# Designing a minibinder for acyl carrier protein

The target is acyl carrier protein from Sphingomonadales.

Target sequence: MSSDPQTGSVVETSATDTDATLRAILRDVLALDAAKVASFDADTGLFGYLPELDSMAVAGLLTEMEDRLDIIIDDDEVDGEMLETYGALLAFSEAKRGQ

Starting binder: SNLPDGEKRALLAILKKIKEKVLKAFALPHLKAIKERRKAKGDGKKRARLLAEMKSLNATEHEAMAVLDGIEAKIR

Co-folded model of the target and the binder:
């Protein structure tokens, strides 16, 4: 039975890389504690739940996403659904990176 | 207000939607201003004016949200 080191060392990470980068962006833009952001799951509410997430913070978030995920976000793609939960924001980010 | 709980819940859901629309209405001008500031690299006066406009937008949004928060408090 192969429970060898390669199983414990798997680091193929395209979706995980987006997830990790997005958490770093949220930490940086909103000045949130790392443990708090690490605890986010797909259902974690963003807009309406995080008082730090006002419109200026949203604009900074989207700018950092463009820069750090190397994506382009068009103005017409910005809506309340993408900002509703962490899972929605991550799904949007992953979709943009697959373009 | 002493509304039935079901009506309170419905009004709070509507209020949340209004807050989302307010957020988007202010976020898009912020994005435009950020992009304009990047294009104005080397023009310190224009960059300062754009930053002042962003801060003014943010203050206006906070006033609008404060009104909506006040309405929420009256519903609850």
């Amino acid at each position: 039975m192969s429970s060898d080191p390669q199983t414990g060392s798997v680091v193929e990470t395209s979706a995980t890389d987006t997830d990790a980068t997005l958490r770093a962006i949220l930490r940086d833009v909103l000045a949130l504690d790392a443990a708090k952001v690490a605890s986010f799951d797909a259902d974690t509410g963003l807009f309406g739940y995080l008082p730090e997430l006002d419109s200026m913070a949203v604009a900074g978030l989207l700018t950092e996403m463009e820069d750090r995920l190397d994506i382009i976000i068009d103005d017409d793609e910005v809506d309340g659904e993408m900002l509703e939960t962490y899972g929605a924001l991550l799904a949007f980010s992953e979709a943009k990176r697959g373009q | 207000s002493n509304l039935p709980d079901g009506e309170k819940r419905a009004l709070l859901a509507i209020l949340k939607k209004i807050k989302e629309k307010v957020l988007k209405a202010f976020a898009l001008p912020h994005l435009k201003a950020i992009k304009e500031r990047r294009k104005a690299k080397g023009d310190g006066k224009k960059r300062a004016r754009l930053l002042a406009e962003m801060k003014s937008l943010n203050a206006t949004e906070h006033e609008a949200m404060a009104v909506l928060d006040g309405i929420e408090a009256k519903i609850r």

All structures and binding outcomes here are computed predictions, with no laboratory measurements behind them.

## Round 1

Binder Phe26 only grazes target Ser55, while binder Arg38 forms a salt bridge with target Asp67. What happens when Phe26 to Leu is combined with Arg38 to Asp?

Prediction: The pair is predicted to be very harmful and is dropped. No reliable bound structure emerges. Asp38 would put a negative charge near the target's Asp67, so repulsion is plausible, but the two mutations cannot be judged separately.

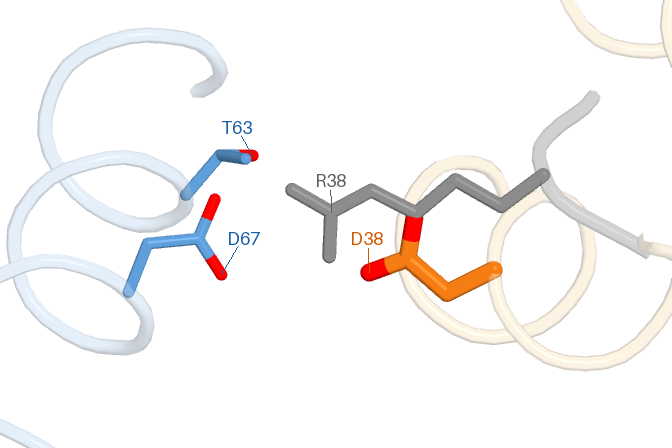
Arg38 to Asp, with the old side chain in gray, the new one in orange, and target Thr63 and Asp67 in blue. These views use one predicted model apiece and draw its polar contacts as dashes; the description keeps to bonds found in a majority of the models.

## Round 2

Binder Leu23 nestles among target Phe47, Asp54, Ser55 and Val58. What does Leu23 to Arg do?

Prediction: The predicted effect is negative, and the starting design remains the current lead. The variant cannot be placed on the target with confidence. A long, charged side chain probably suits this partly hydrophobic site poorly.

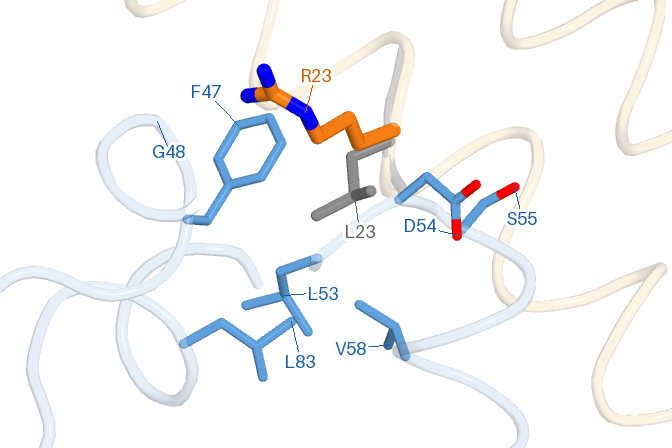
Leu23 to Arg, overlaid on the earlier design's pose, near target Phe47, Asp54, Ser55 and Val58.

## Round 3

On the binder's second helix, Glu61 hydrogen-bonds to target Ser55 but lies near the like-charged Asp54, and Met65 rests against target Phe47. How does Glu61 to Leu with Met65 to Asn fare?

Prediction: This combination is predicted to be harmful and is set aside. Its binding arrangement is uncertain. Giving up the hydrogen bonds and a nonpolar partner for Phe47 may outweigh any relief of charge repulsion.

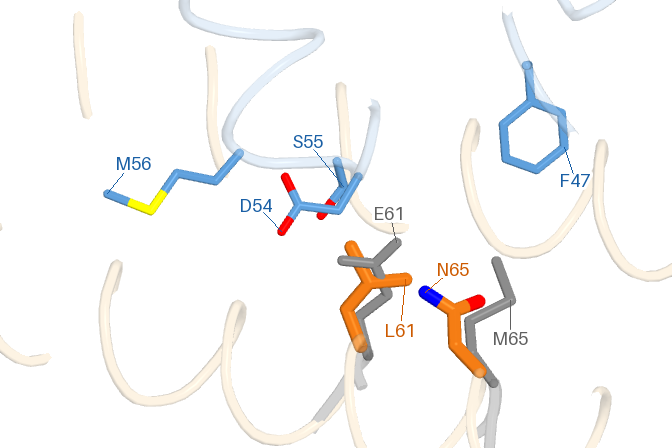
Glu61 to Leu and Met65 to Asn, overlaid on the earlier design's pose, with target Phe47, Asp54 and Ser55.

## Round 4

Glu20, on the binder's first helix, touches target Phe47 and sits close to another acid, target Glu84. What follows from Glu20 to Phe?

Prediction: The predicted effect is strongly positive, making this the current lead. Phe20 lies against target Phe47, Val78, Asp79, Gly80 and Leu83, and several contacts shift elsewhere. The ring probably helps by covering a hydrophobic patch while removing an unfavorable charge.

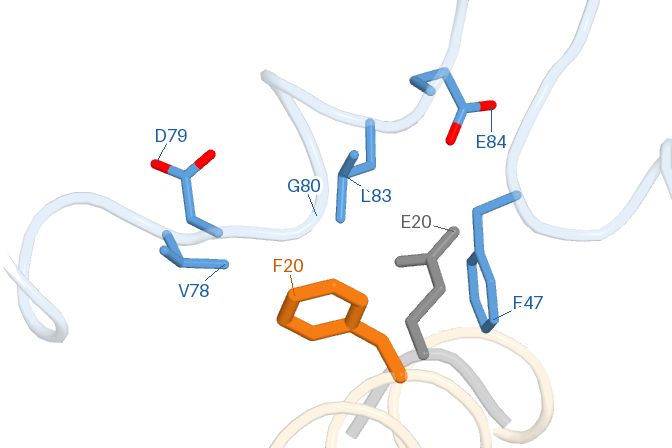
Glu20 to Phe among target Phe47, Val78, Gly80, Leu83 and Glu84.

## Round 5

Binder Lys19 leans on target Phe47, and binder Glu61 still hydrogen-bonds to target Ser55 beside Asp54. What comes of Lys19 to Arg plus Glu61 to Tyr?

Prediction: Together they are predicted to be helpful, and both are carried forward. Arg19 keeps the Phe47 contact, while Tyr61 rests on Asp54 and Ser55 without the old hydrogen bonds. Binder Lys35 also gains a salt bridge to target Glu66. Removing the acid beside Asp54 may contribute, though neither mutation is tested alone.

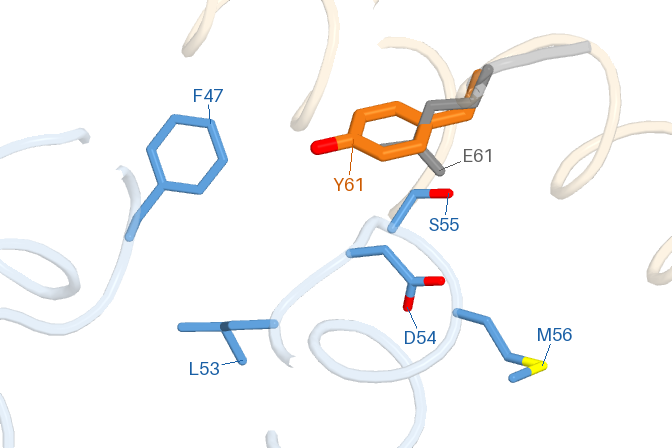
Glu61 to Tyr beside target Asp54, Ser55 and Met56.

## Round 6

Binder His30 contacts target Met56 and Ala59, and binder Tyr61 covers target Asp54 and Ser55. What is the effect of His30 to Phe with Tyr61 to Lys?

Prediction: A large negative effect is predicted, so the current lead stands. With no dependable model of the complex, contacts cannot explain the result, and either mutation could be responsible.

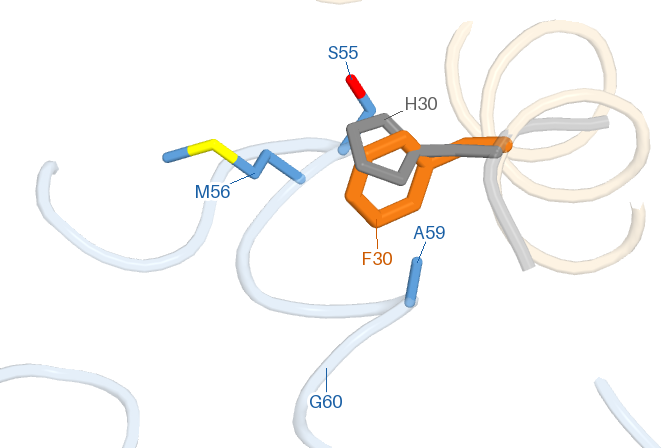
His30 to Phe, overlaid on the earlier design's pose, near target Met56 and Ala59.

## Round 7

Binder Ile34 sits against target Ala59. How does Ile34 to His change things?

Prediction: It is predicted to be harmful, and isoleucine stays. His34 touches target Thr63 instead, while binder Leu31 picks up Ala59. A polar ring may be a poorer match than an aliphatic side chain for this face of the target helix.

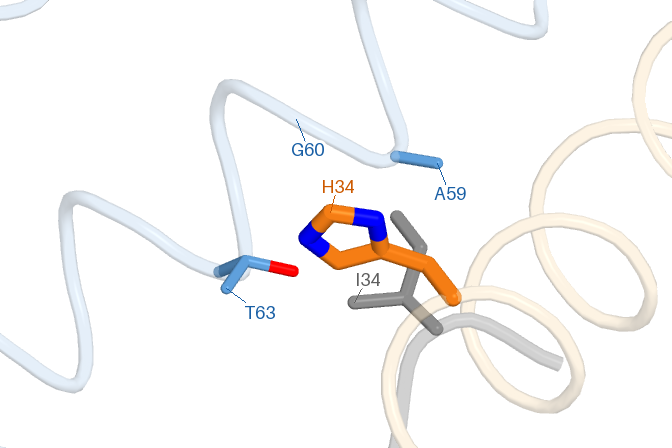
Ile34 to His beside target Ala59, Gly60 and Thr63.

## Round 8

Lys74, near the end of the binder's second helix, makes no lasting contact with the target. Does the charge reversal Lys74 to Glu matter?

Prediction: The mutation is predicted to be harmless, but brings no gain and is not kept. Glu74 also stays clear of the target, which probably explains the indifference.

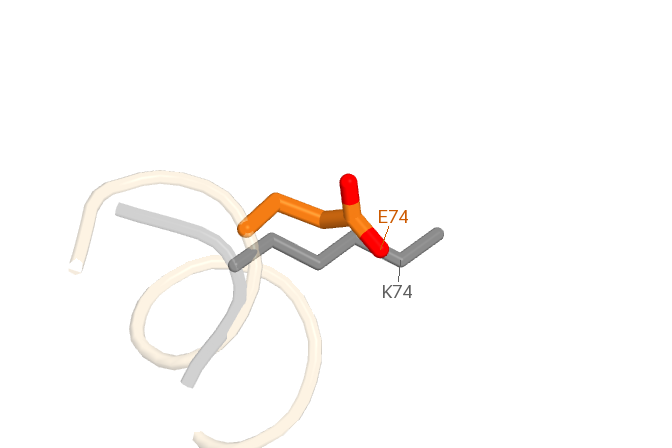
Lys74 to Glu, with no target residue close enough to draw.

## Round 9

Gly44, in the binder's second helix, has no steady partner on the target. What does Gly44 to Lys bring?

Prediction: Essentially no change is predicted, and glycine remains. Lys44 finds no partner either. Lysine generally favors helices more than glycine does, but no benefit shows here.

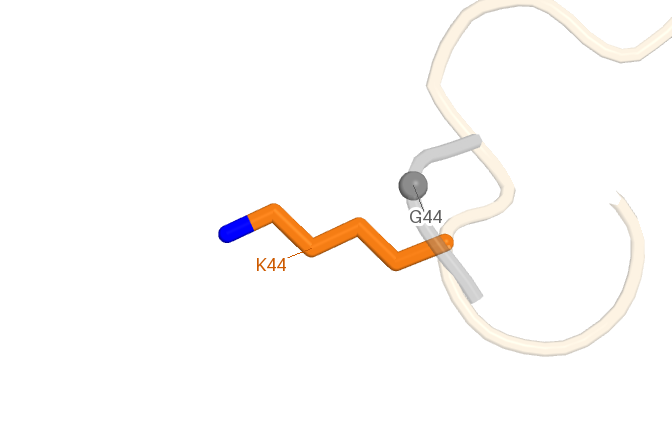
Gly44 to Lys, with no target residue within drawing range.

## Round 10

In the current lead, Phe20 presses against target Phe47 and Gly80. What happens with Phe20 to Arg?

Prediction: The predicted effect is strongly negative, so phenylalanine is retained. Arg20 keeps Gly80 and forms a salt bridge with target Glu84, but loses Phe47. Binder Lys24 also loses its hydrogen bond to the backbone of target Asp75. Since both glutamate and arginine fare much worse than phenylalanine, this site seems to value nonpolar packing above charge pairing.

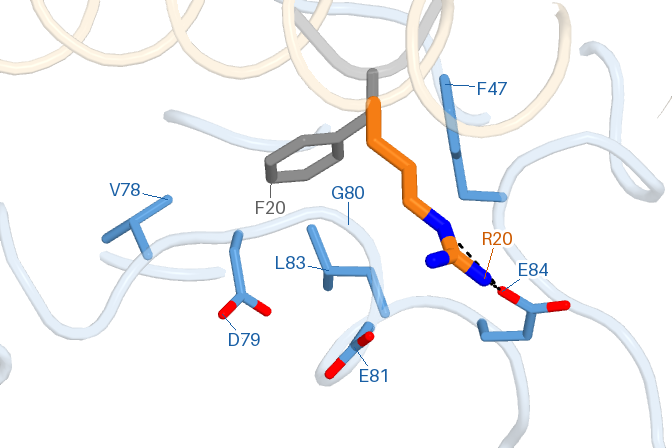
Phe20 to Arg near target Phe47, Gly80 and Glu84.

## Round 11

Binder Leu23 touches target Phe47, Ser55 and Val58, while binder Asn58 touches target Met56. How do Leu23 to Val and Asn58 to Met perform together?

Prediction: They are predicted to be very harmful, and neither is adopted. Val23 no longer reaches Ser55. Met58 adds a contact with target Asp54, while binder His62 loses its hydrogen bond and packing there. The cost could come from the shorter side chain at 23, the disturbance around Asp54, or both.

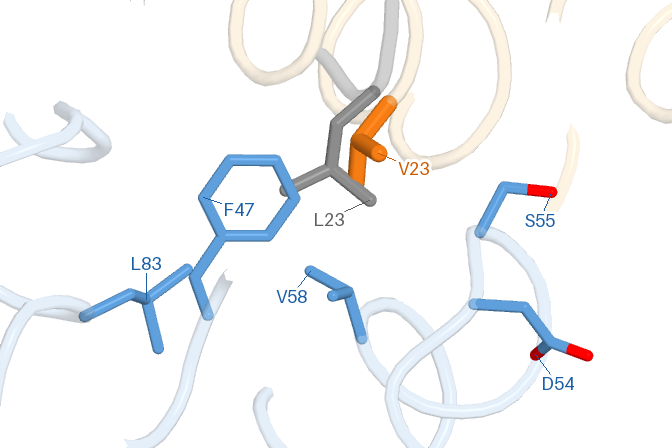
Leu23 to Val with target Phe47, Ser55 and Val58.

## Round 12

Binder Phe26 makes only glancing contact with target Ser55. What does Phe26 to Glu do?

Prediction: A negative effect is predicted, and the mutation is discarded. Glu26 brushes Ser55 just as lightly, so direct contacts do not explain the loss. Extra negative charge near an acidic target is one possible cause.

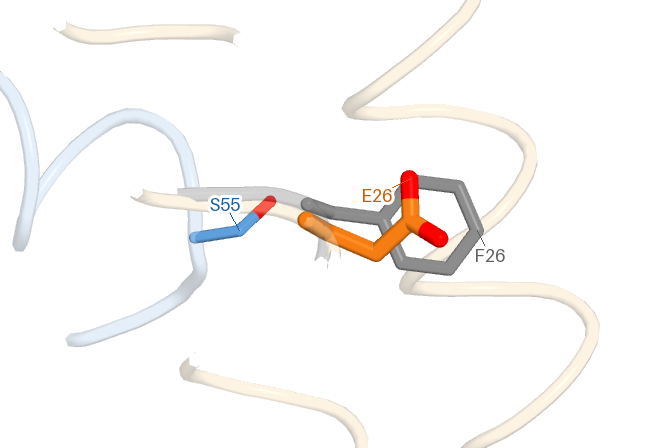
Phe26 to Glu near target Ser55.

## Round 13

Binder Leu23 fits against target Phe47, Ser55 and Val58, and binder Leu31 against target Leu62 and Thr63. What results from Leu23 to Phe with Leu31 to Met?

Prediction: The pair's predicted effect is strongly negative, leaving the current lead in place. Phe23 additionally reaches target Leu83, Met31 trades Thr63 for Ala59, and binder Ala27 loses touch with target Val58. The larger ring may wedge the surfaces apart, although Met31 could share the blame.

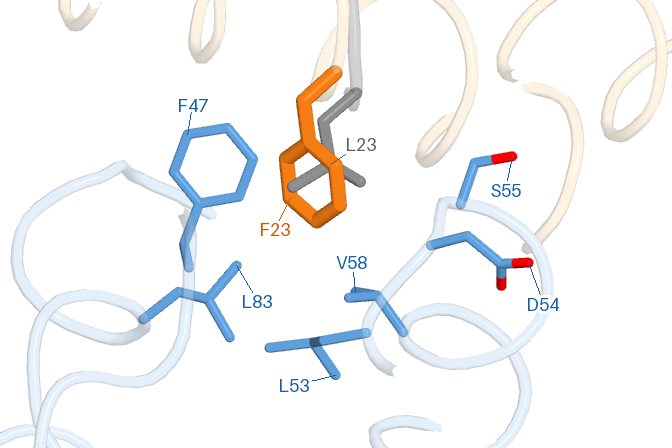
Leu23 to Phe among target Phe47, Ser55, Val58 and Leu83.

## Round 14

Binder Leu31 still lies against target Leu62 and Thr63. How does Leu31 to Lys fare?

Prediction: This mutation is predicted to be helpful and joins the current lead. Lys31 runs along target Ala59 and Leu62 and forms a salt bridge with Glu66, while binder Arg38 gains one with target Glu64. Lysine probably fits because its carbon chain preserves packing while its charged tip reaches an acid.

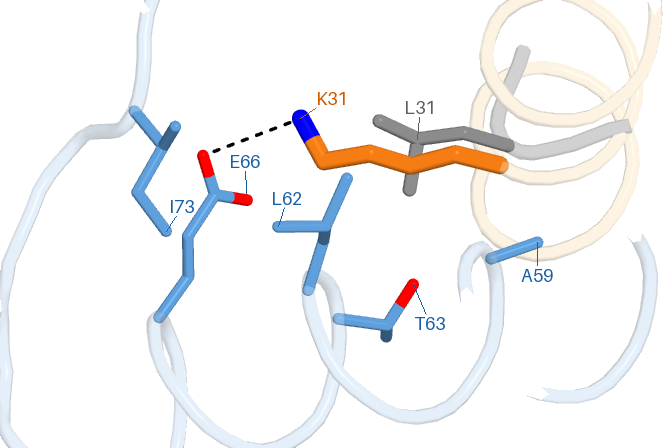
Leu31 to Lys beside target Ala59, Leu62, Thr63 and Glu66.

## Round 15

Binder Leu23 retains its contacts with target Phe47, Ser55 and Val58. What is the effect of Leu23 to Ile?

Prediction: The swap is predicted to be harmful, so leucine stays. Ile23 keeps those partners and adds target Asp54, and binder Phe20 gains target Leu83, so lost contacts are not the explanation. Branching next to the backbone, which valine shares, may fit this helical position less well.

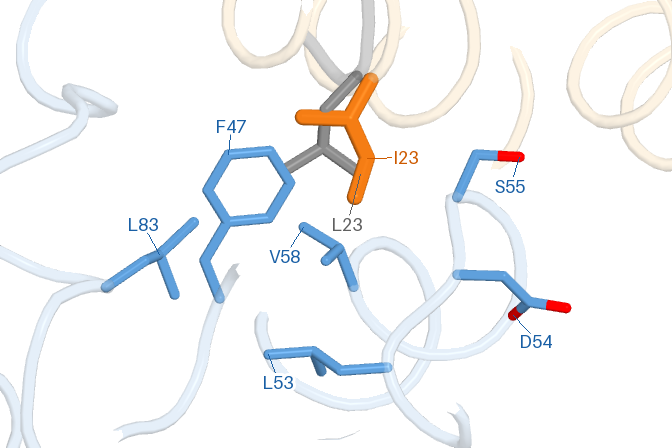
Leu23 to Ile with target Phe47, Asp54, Ser55 and Val58.

## Round 16

Binder Tyr61 rests on target Asp54 and Ser55. What happens when Tyr61 to Phe removes its hydroxyl group?

Prediction: The predicted effect is neutral, and tyrosine is kept. Phe61 touches the same residues, suggesting that the ring provides the contact and the hydroxyl adds little.

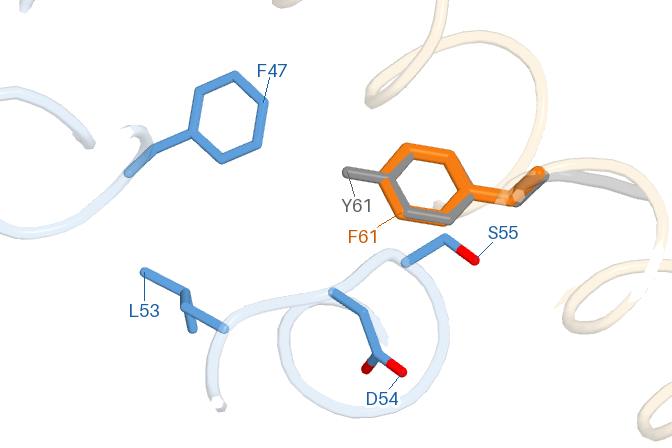
Tyr61 to Phe beside target Asp54 and Ser55.

## Round 17

Binder Lys31 contacts target Ala59 and Leu62 and pairs with Glu66, while binder Asn58 meets target Met56. What comes of Lys31 to Phe plus Asn58 to His?

Prediction: The combination is predicted to be harmless but does not displace the current lead. Phe31 replaces the salt bridge with packing across target Ala59, Leu62, Thr63 and Glu66, and His58 adds a hydrogen bond to target Asp54. Binder Phe20 and Lys24 lose packing against target Val78, which binder Leu28 picks up. Gains and losses may cancel.

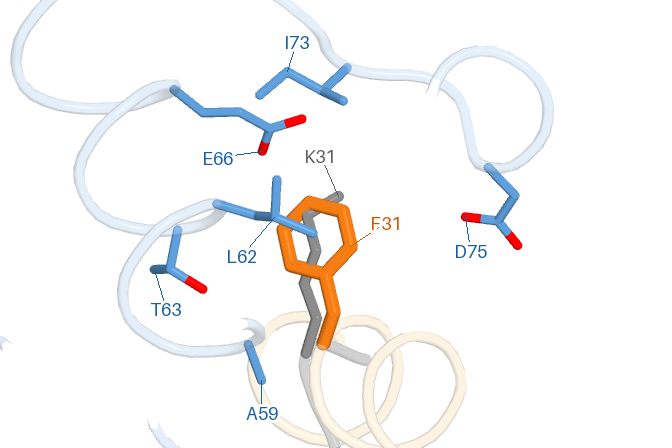
Lys31 to Phe near target Ala59, Leu62, Thr63 and Glu66.

## Round 18

Binder Lys16 forms a salt bridge with target Glu84. What does Lys16 to Gln do?

Prediction: Little difference is predicted, and lysine remains. Gln16 loses the bridge and only skims target Phe47. The charge pair may be worth little because water competes for it at the interface edge.

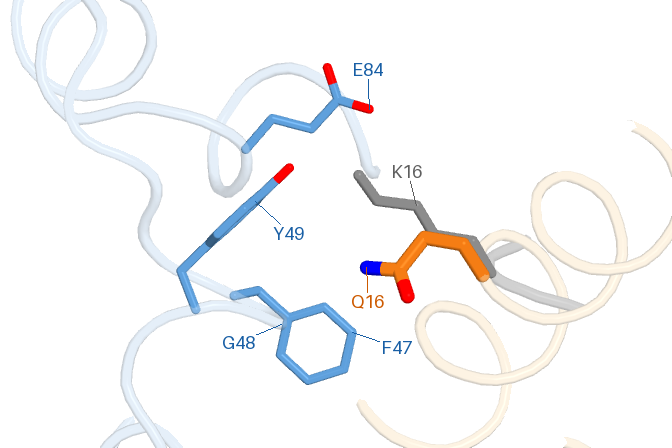
Lys16 to Gln near target Phe47, Tyr49 and Glu84.

## Round 19

Binder Arg38 forms salt bridges with target Glu64 and Asp67. What follows from Arg38 to Gln?

Prediction: The mutation is predicted to be harmless, with no gain to carry forward. Gln38 just brushes target Thr63 and Asp67, so the bridges appear dispensable. The loss in round 1 therefore more likely reflects the added acid, the mutation at binder position 26, or both.

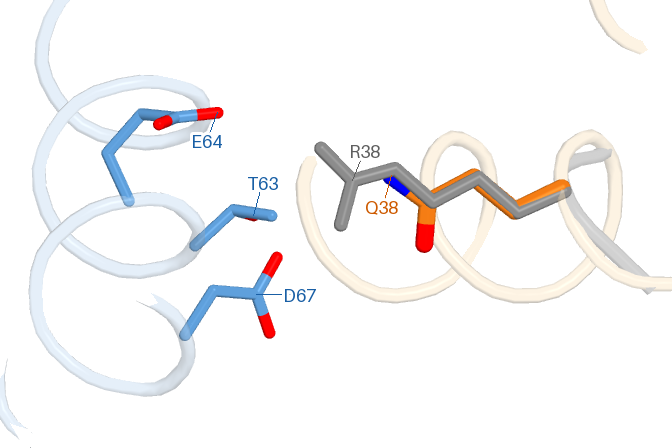
Arg38 to Gln beside target Thr63, Glu64 and Asp67.

## The best design

The best design carries Lys19 to Arg, Glu20 to Phe, Leu31 to Lys and Glu61 to Tyr. Their predicted effect relative to the start is strongly positive, and the interface is modelled with confidence.

Final binder: SNLPDGEKRALLAILKKIRFKVLKAFALPHKKAIKERRKAKGDGKKRARLLAEMKSLNATYHEAMAVLDGIEAKIR

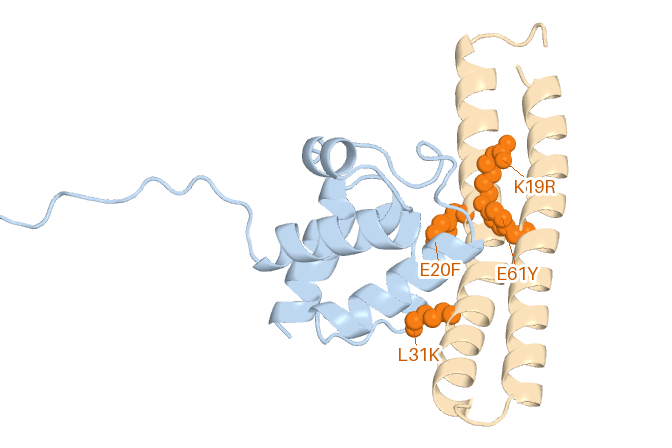
The final complex, with the target in pale blue, the binder in pale orange and the mutated side chains as orange spheres.

## What this target wants from a binder

The predictions favor a hydrophobic center around target Phe47, supplied by the binder's first helix. Phenylalanine at binder position 20 gives the largest gain. Position 23 prefers leucine: arginine and isoleucine each do worse, as do the pairs containing valine or phenylalanine.

Farther along that helix, binder position 31 suits a side chain that packs against target Ala59 and Leu62 and reaches Glu66, as lysine does. Isoleucine is preferred to histidine at 34. On the second helix, either tyrosine or phenylalanine serves at 61, over target Asp54 and Ser55. The salt bridges from binder positions 16 and 38 each appear optional, and the mutations tried away from the interface make little difference.

The predictions argue against charged residues at binder positions 20 and 23, against reshaping Leu23, and against an acid at 26 and possibly 38. On this acidic target they can reward a positive charge, provided it does not come at the expense of nonpolar packing.